# Reshaping a minibinder for a Deinococcus PTS EIIA protein

Our target was a PTS EIIA type-4 domain-containing protein from Deinococcus, possibly just one domain of it. The site took in the target's helical surfaces and neighbouring loops, and we approached it with an 80-residue minibinder. Every structure and every effect on binding that you will meet here was computed rather than measured.

The target sequence: MSTAIVVVAHTQQLAQSVLELTLQMTRTPHQLWAVGGTDHGGVGTSAHKIEMALQEALEKHEGAVLLLDLGSACLNARIASEKFRDRPVYIAEAPLVEGTILAGVAAAAGEVPEVVKARAEEARNIRKVIGGLE

The starting binder: SSEFSHLSDAQLDFAEEQIELHIRFIELALDIAEIGRARRGDPNDPNSPNYPQIQAIRAFLAAARRELRAVREEKRRRAQ

The predicted pose of the binder on its target:
Amino acid sequence: MSTAIVVVAHTQQLAQSVLELTLQMTRTPHQLWAVGGTDHGGVGTSAHKIEMALQEALEKHEGAVLLLDLGSACLNARIASEKFRDRPVYIAEAPLVEGTILAGVAAAAGEVPEVVKARAEEARNIRKVIGGLE
Amino acid sequence: SSEFSHLSDAQLDFAEEQIELHIRFIELALDIAEIGRARRGDPNDPNSPNYPQIQAIRAFLAAARRELRAVREEKRRRAQ
Repeated sequence: MSTAIVVVAHTQQLAQSVLELTLQMTRTPHQLWAVGGTDHGGVGTSAHKIEMALQEALEKHEGAVLLLDLGSACLNARIASEKFRDRPVYIAEAPLVEGTILAGVAAAAGEVPEVVKARAEEARNIRKVIGGLE
Repeated sequence: SSEFSHLSDAQLDFAEEQIELHIRFIELALDIAEIGRARRGDPNDPNSPNYPQIQAIRAFLAAARRELRAVREEKRRRAQ
């Protein structure tokens, strides 16, 4: 109810696939948005597309948390977020897939945007590969 | 004759550890869901707004635990 999740990726299909995986755990399609590709349909991101997703999400929710596939999406995500600086809109520093899942679960549980951001960022501490880098 | 019967002993040990790591992630997701529900009511109440979410996460956990049991059963079979 209070927090939307906006998945930003360099292709629409990647963003949509992450959204669809997250839905398997959250069952809350009304809280999730997927945004990808340039304005011209190429590989990349678009501040305009992100802004439009945020505008739609913030009509329905108190705030939003953005998850990014690559750090190069951050500029466009920040540009889009500036249009909503009077609202609780955050960019989470987290791995895309695990971060979106944890953010989505927190949002579905009714957490406020600041807490949803923090839950997404817990994904940085989760090992994915046994042994890891030492 | 499990889906793990064709793996080497080393591959089977690796699979067990990887599945355990996957389970820890799912358990974190469930903890997050249950903490949020505790603020809004009993986490086991089927009428709570996020109960379908919790049940979905529990299904993921059950599936991963079945996979872990299958790996462990194959390891026990080889030890006999």

In the starting model, the binder's first helix ran from the target's I130, past I126 and L102, to E111. Its second helix lay against the target's Q24 to R27 and V105. Mutations always refer to the binder, and each mutant was compared with the current lead, initially this starting design.

## Q18M/A29Q/Q53E

With Q18M/A29Q/Q53E in place, predicted binding fell sharply. The binder's Q18 had hydrogen-bonded to the target backbone at K128 and I130, and its Q53 to the backbone at V105, while A29 had only grazed the target's L102 and V105. Methionine cannot replace those bonds, and the other mutations brought polarity or charge near greasy surface. Any of them might have hurt, but the mutant could not be placed reliably.

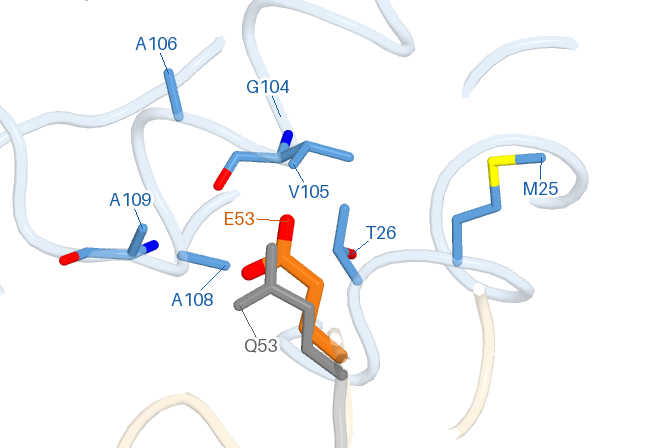
Q53E, laid onto the earlier design's pose near the target's T26, V105 and A108, with the old side chain gray, the new one orange and target residues blue. In every panel, a dashed line is a polar contact in that particular model; some don't hold up in repeat predictions, and the text doesn't count them.

## F25Y/I35L/P52N/F60L

Had the binder taken on F25Y/I35L/P52N/F60L, the expected result was a loss of binding. Its F25 had rested against the target's E98, I101, L102 and I126, and its F60 against Q24 and M25; I35 and P52 were peripheral. A hydroxyl on the first ring or loss of the second could have been costly, though the uncertain pose left the cause open.

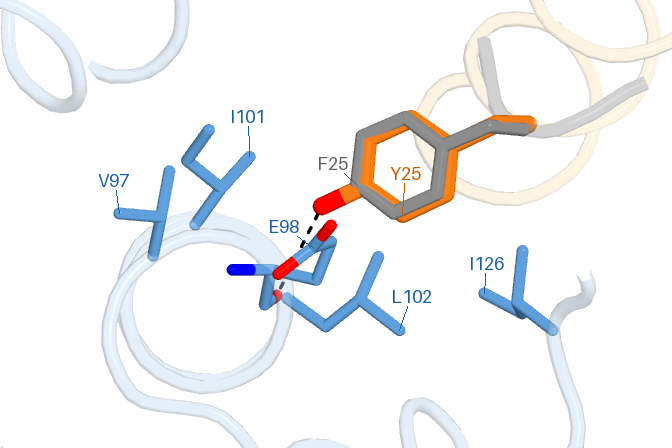
F25Y beside the target's E98, I101, L102 and I126.

## F25I

In the event of F25I alone, modelled affinity dropped steeply. No trustworthy pose emerged, yet here we could pin the loss on a single mutation. Isoleucine is hydrophobic too, so the target's patch around L102 and I126 probably needed the reach and flat face of phenylalanine.

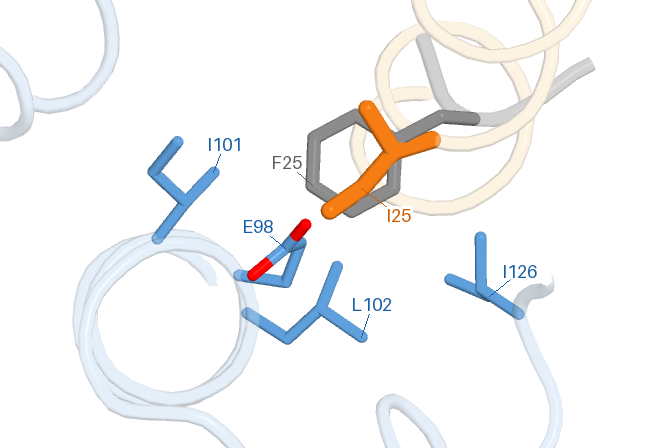
F25I with the target's E98, I101, L102 and I126.

## R37A/R39K/N50G

The R37A/R39K/N50G mutant, modelled with the target, appeared to be a stronger binder. K39 preserved the arginine's salt bridge to the target's E111. The binder's A37 now brushed the target's A109, while G50 gave up the asparagine's faint contacts. Nearby, the binder's R40 gained a hydrogen bond to the target's A108 backbone and contact with A109. Smaller side chains may have let this region settle closer. This became the current lead.

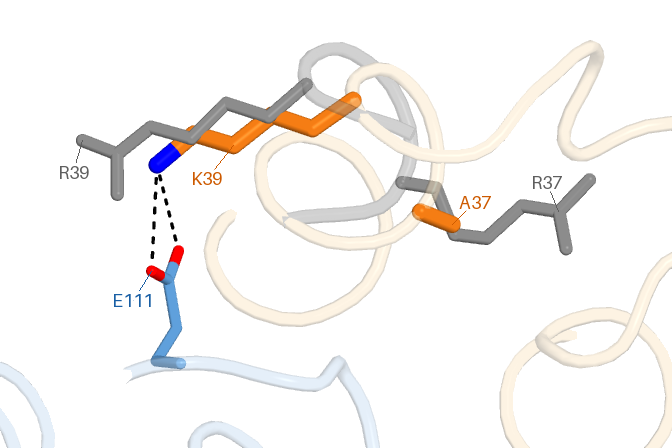
R39K and R37A, with the target's E111.

## A10P

With A10P in place, predicted binding stayed level. Neither residue touched the target consistently, and a new contact between the binder's L21 and the target's V129 made no evident difference. The current lead stayed.

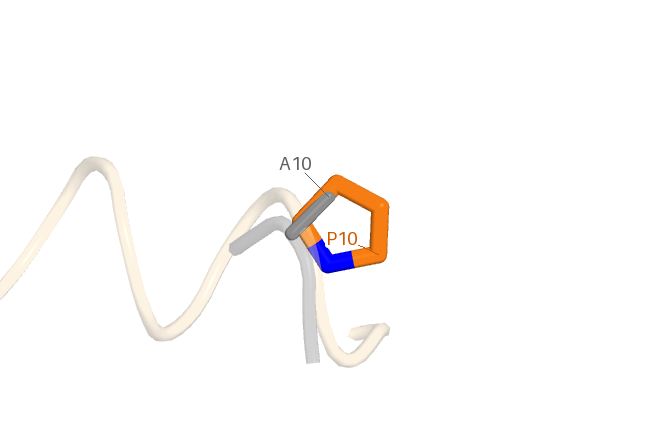
A10P, with no target residue close enough to be drawn.

## A56D

Giving the binder A56D meant a predicted loss of binding. The alanine had sat against the target's R27, and aspartate added a salt bridge to it. But the binder's Q53 lost contact with the target's T26 and A108, and its R40 lost the bond to A108. The new charge pair apparently did not pay for that disturbance, and it was not kept.

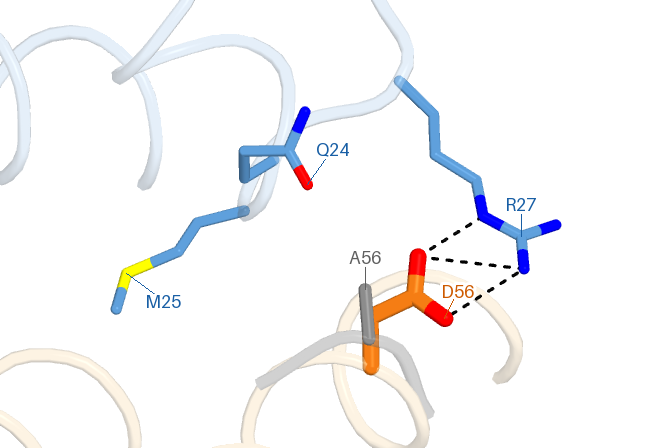
A56D beside the target's Q24, M25 and R27.

## A29L

In the event of A29L, computed affinity increased. Where alanine had scarcely reached the target's L102 and V105, leucine nestled against both, and against M25 and I101 as well. It seems to have filled a vacant hydrophobic hollow, outweighing some contacts lost by other binder residues. This mutant became the current lead.

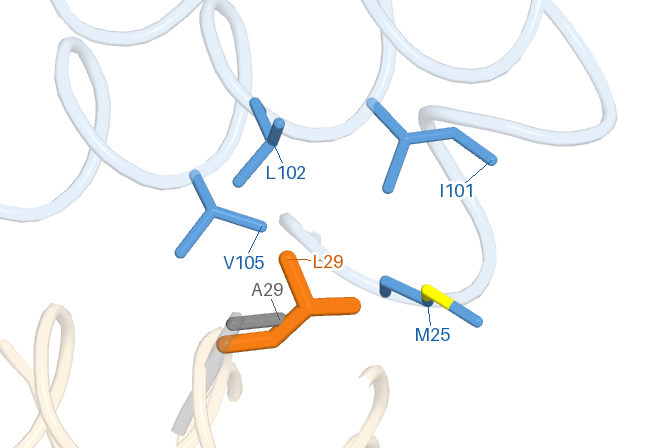
A29L among the target's M25, I101, L102 and V105.

## F14M/F25I/G36L

The F14M/F25I/G36L mutant looked a far weaker binder in the model. The binder's F14 had lain against the target's I130 and L133, and its G36 just short of A109. The new pose was unreliable. F25I had already been damaging alone and could explain this, so we learned little about its companions.

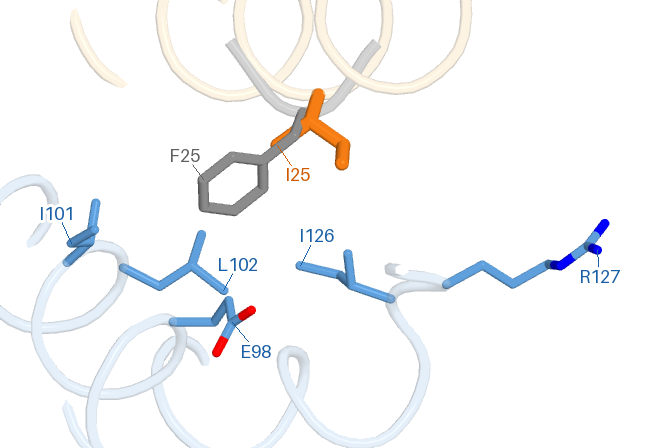
F25I, laid onto the earlier design's pose near the target's I101, L102 and I126.

## E17M/I32R/R40M

With E17M/I32R/R40M in place, predicted binding fell. The methionines kept their predecessors' contacts with the target's I130 and A109. The binder's R32 found a salt bridge to the target's E122, but sat near the like-charged R119 and gave up isoleucine's contacts with V105 and A106. The binder's L29 also lost V105. Trading hydrophobic contact for mixed electrostatics was a plausible cause, though not an isolated one.

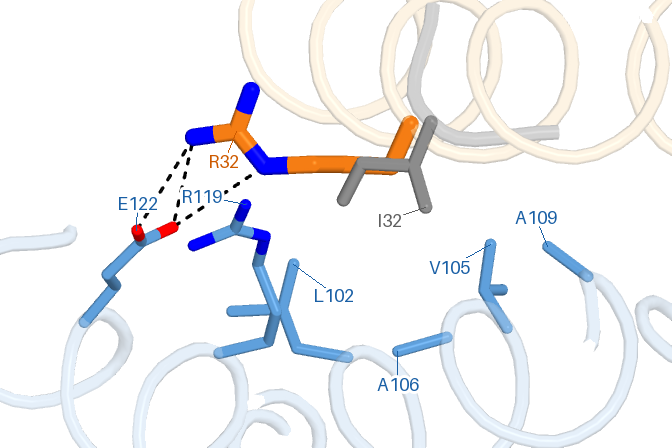
I32R near the target's V105, A106, R119 and E122.

## A10P/L21Q/Q53A

When the binder took on A10P/L21Q/Q53A, the result was a predicted improvement. Q21 exchanged leucine's contacts along the target's R127 to I130 for a hydrogen bond to the R127 backbone. A53 still touched the target's T26 but let go of A108 and V105. The binder's Q18 lost its backbone bonds, while its I32, K39 and R40 gained contacts. Since A10P had been neutral earlier, the other mutations were the likelier contributors. All three entered the current lead.

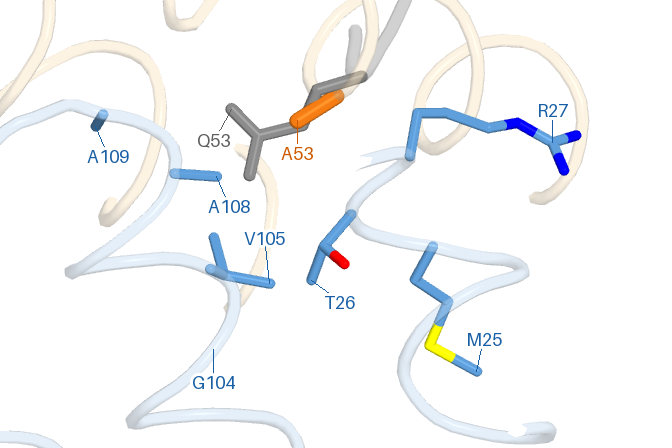
Q53A near the target's T26, V105 and A108.

## K39S

In the event of K39S, modelled affinity decreased. Lysine had lain along the target's E111 and formed a salt bridge with it. Serine, short and uncharged, made no lasting contact, which suggested that the pairing mattered.

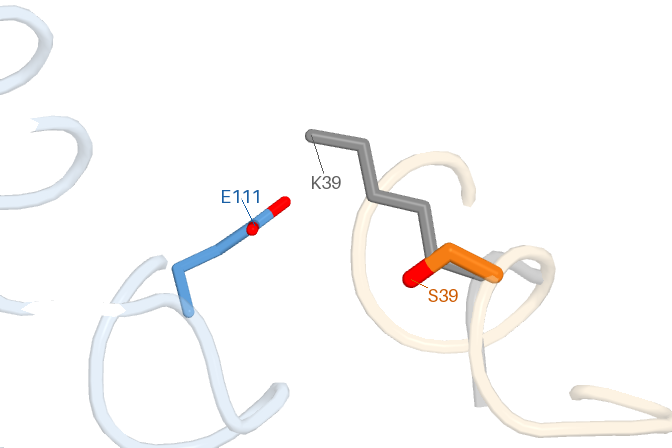
K39S opposite the target's E111.

## R40H/F60H

The modelled R40H/F60H mutant seemed a stronger binder. H40 retained the arginine's contact and backbone hydrogen bond with the target's G110, though not its salt bridge to E111. H60 stayed against the target's Q24 and M25 and added a hydrogen bond to the Q24 backbone, while the binder's I57 gained contact with M25. A ring that can also donate a hydrogen bond may have suited these edges. Both histidines joined the current lead.

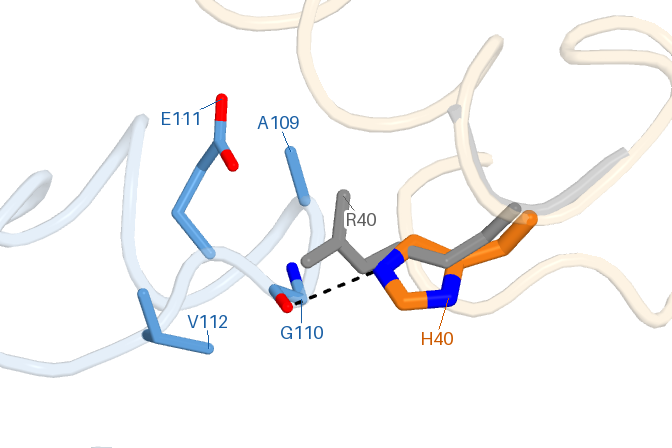
R40H beside the target's A109, G110 and E111.

## E17Q/L29Y

With E17Q/L29Y in place, predicted binding fell a long way. Q17 only skimmed the target's I130, which glutamate had rested against. Y29 kept the target's M25, I101 and L102 but lost V105, and the binder's F25 came away from I101 and L102. Tyrosine was probably too bulky for the hollow, although E17Q may have shared the blame.

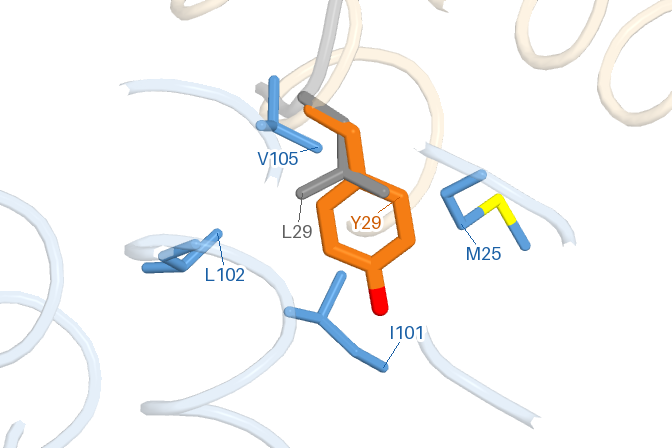
L29Y among the target's M25, I101, L102 and V105.

## H40R/R58K/H60K

Giving the binder H40R/R58K/H60K brought essentially no change in expected binding. R40 restored the salt bridge to the target's E111, but K60 lost histidine's hold on Q24, and the binder's I57 lost the target's M25. Position 58 remained outside the interface. Gains and losses may have cancelled, and the current lead kept its histidines.

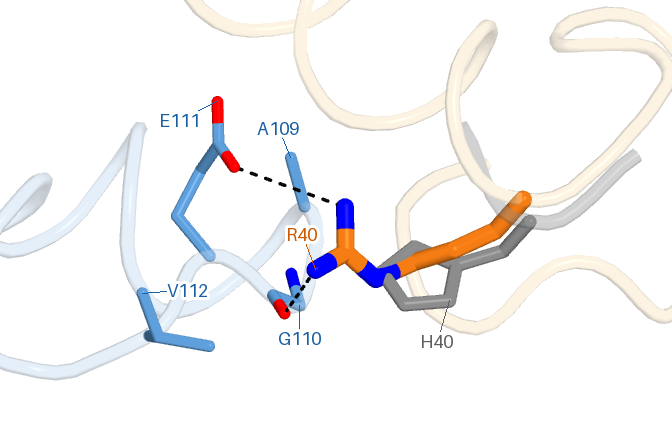
H40R beside the target's A109, G110 and E111.

## H22Q/L28R/P52D/E67R

In the event of H22Q/L28R/P52D/E67R, computed affinity increased. The binder's L28 had hardly met the target's L102 and I126; arginine instead formed a salt bridge with E122, despite the nearby R119. Unlike the arginine tried at position 32, it had little hydrophobic contact to give up. D52 leaned on the target's R27 as proline had, and the binder's G50 gained a backbone hydrogen bond with the target's A108. Q22 and R67 stayed clear of the target. The credit could not be divided, and all four entered the current lead.

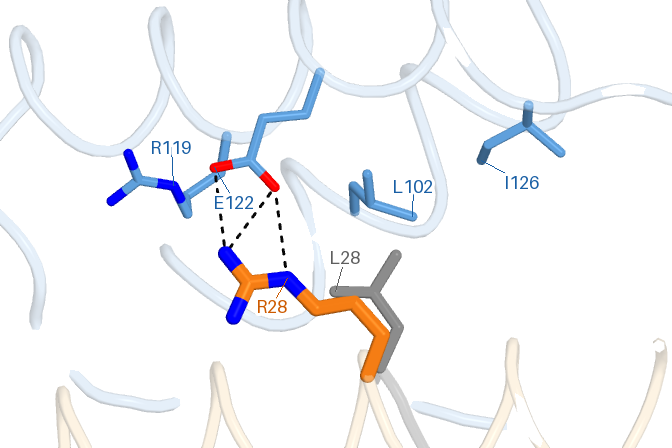
L28R near the target's L102, R119, E122 and I126.

## K39M

The K39M mutant appeared weaker in the modelled complex. Methionine has nearly lysine's length, yet it lost the salt bridge and made only glancing contact with the target's E111. Together with the serine result, this pointed to positive charge as the requirement, and K39 stayed.

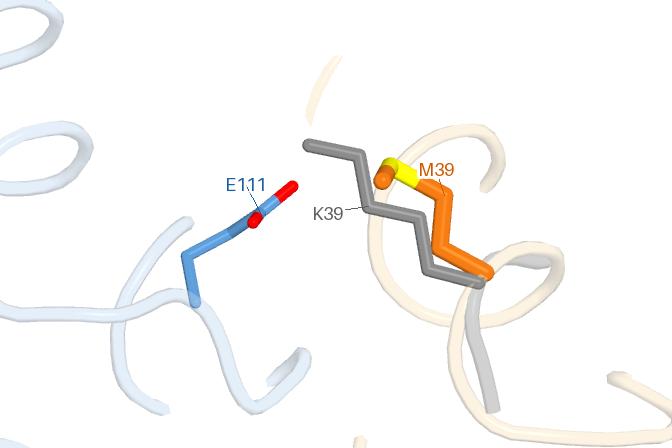
K39M opposite the target's E111.

## What this target wants from a binder

The best design overall was the H22Q/L28R/P52D/E67R mutant, which also carried R37A/R39K/N50G, A29L, A10P/L21Q/Q53A and R40H/F60H. Its predicted binding was far better than the starting design's, and its interface was modelled with confidence.

Its sequence: SSEFSHLSDPQLDFAEEQIEQQIRFIERLLDIAEIGAAKHGDPNDPNSPGYDAIQAIRAHLAAARRRLRAVREEKRRRAQ

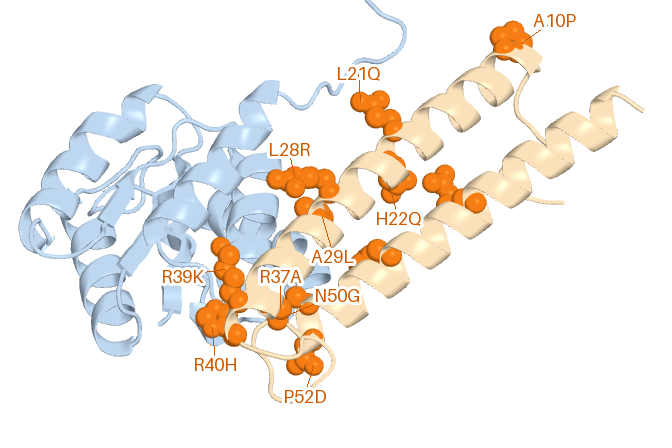
The whole final complex, with the target pale blue, the binder pale orange and side chains that differ from the start as orange spheres.

Above all, the predictions favored a well-fitted hydrophobic centre. That meant phenylalanine at binder position 25 against the target's L102 and I126, and leucine at 29 among M25, I101, L102 and V105. The binder's I32 and I57 flanked it, both touching the target's V105.

Around that centre, they favored a positive charge at binder position 39, facing the target's E111. With less certainty, since these arrived in groups, they favored arginine at 28 for E122, small residues at 37, 50 and 53, and hydrogen bonds from the binder's Q21, H40 and H60 to the target backbone at R127, G110 and Q24.

They argued against isoleucine at 25, a neutral residue at 39 and aspartate at 56, and more tentatively against tyrosine at 29 and arginine at 32. In these models, a new salt bridge accompanied a gain only when it cost little of the surrounding fit.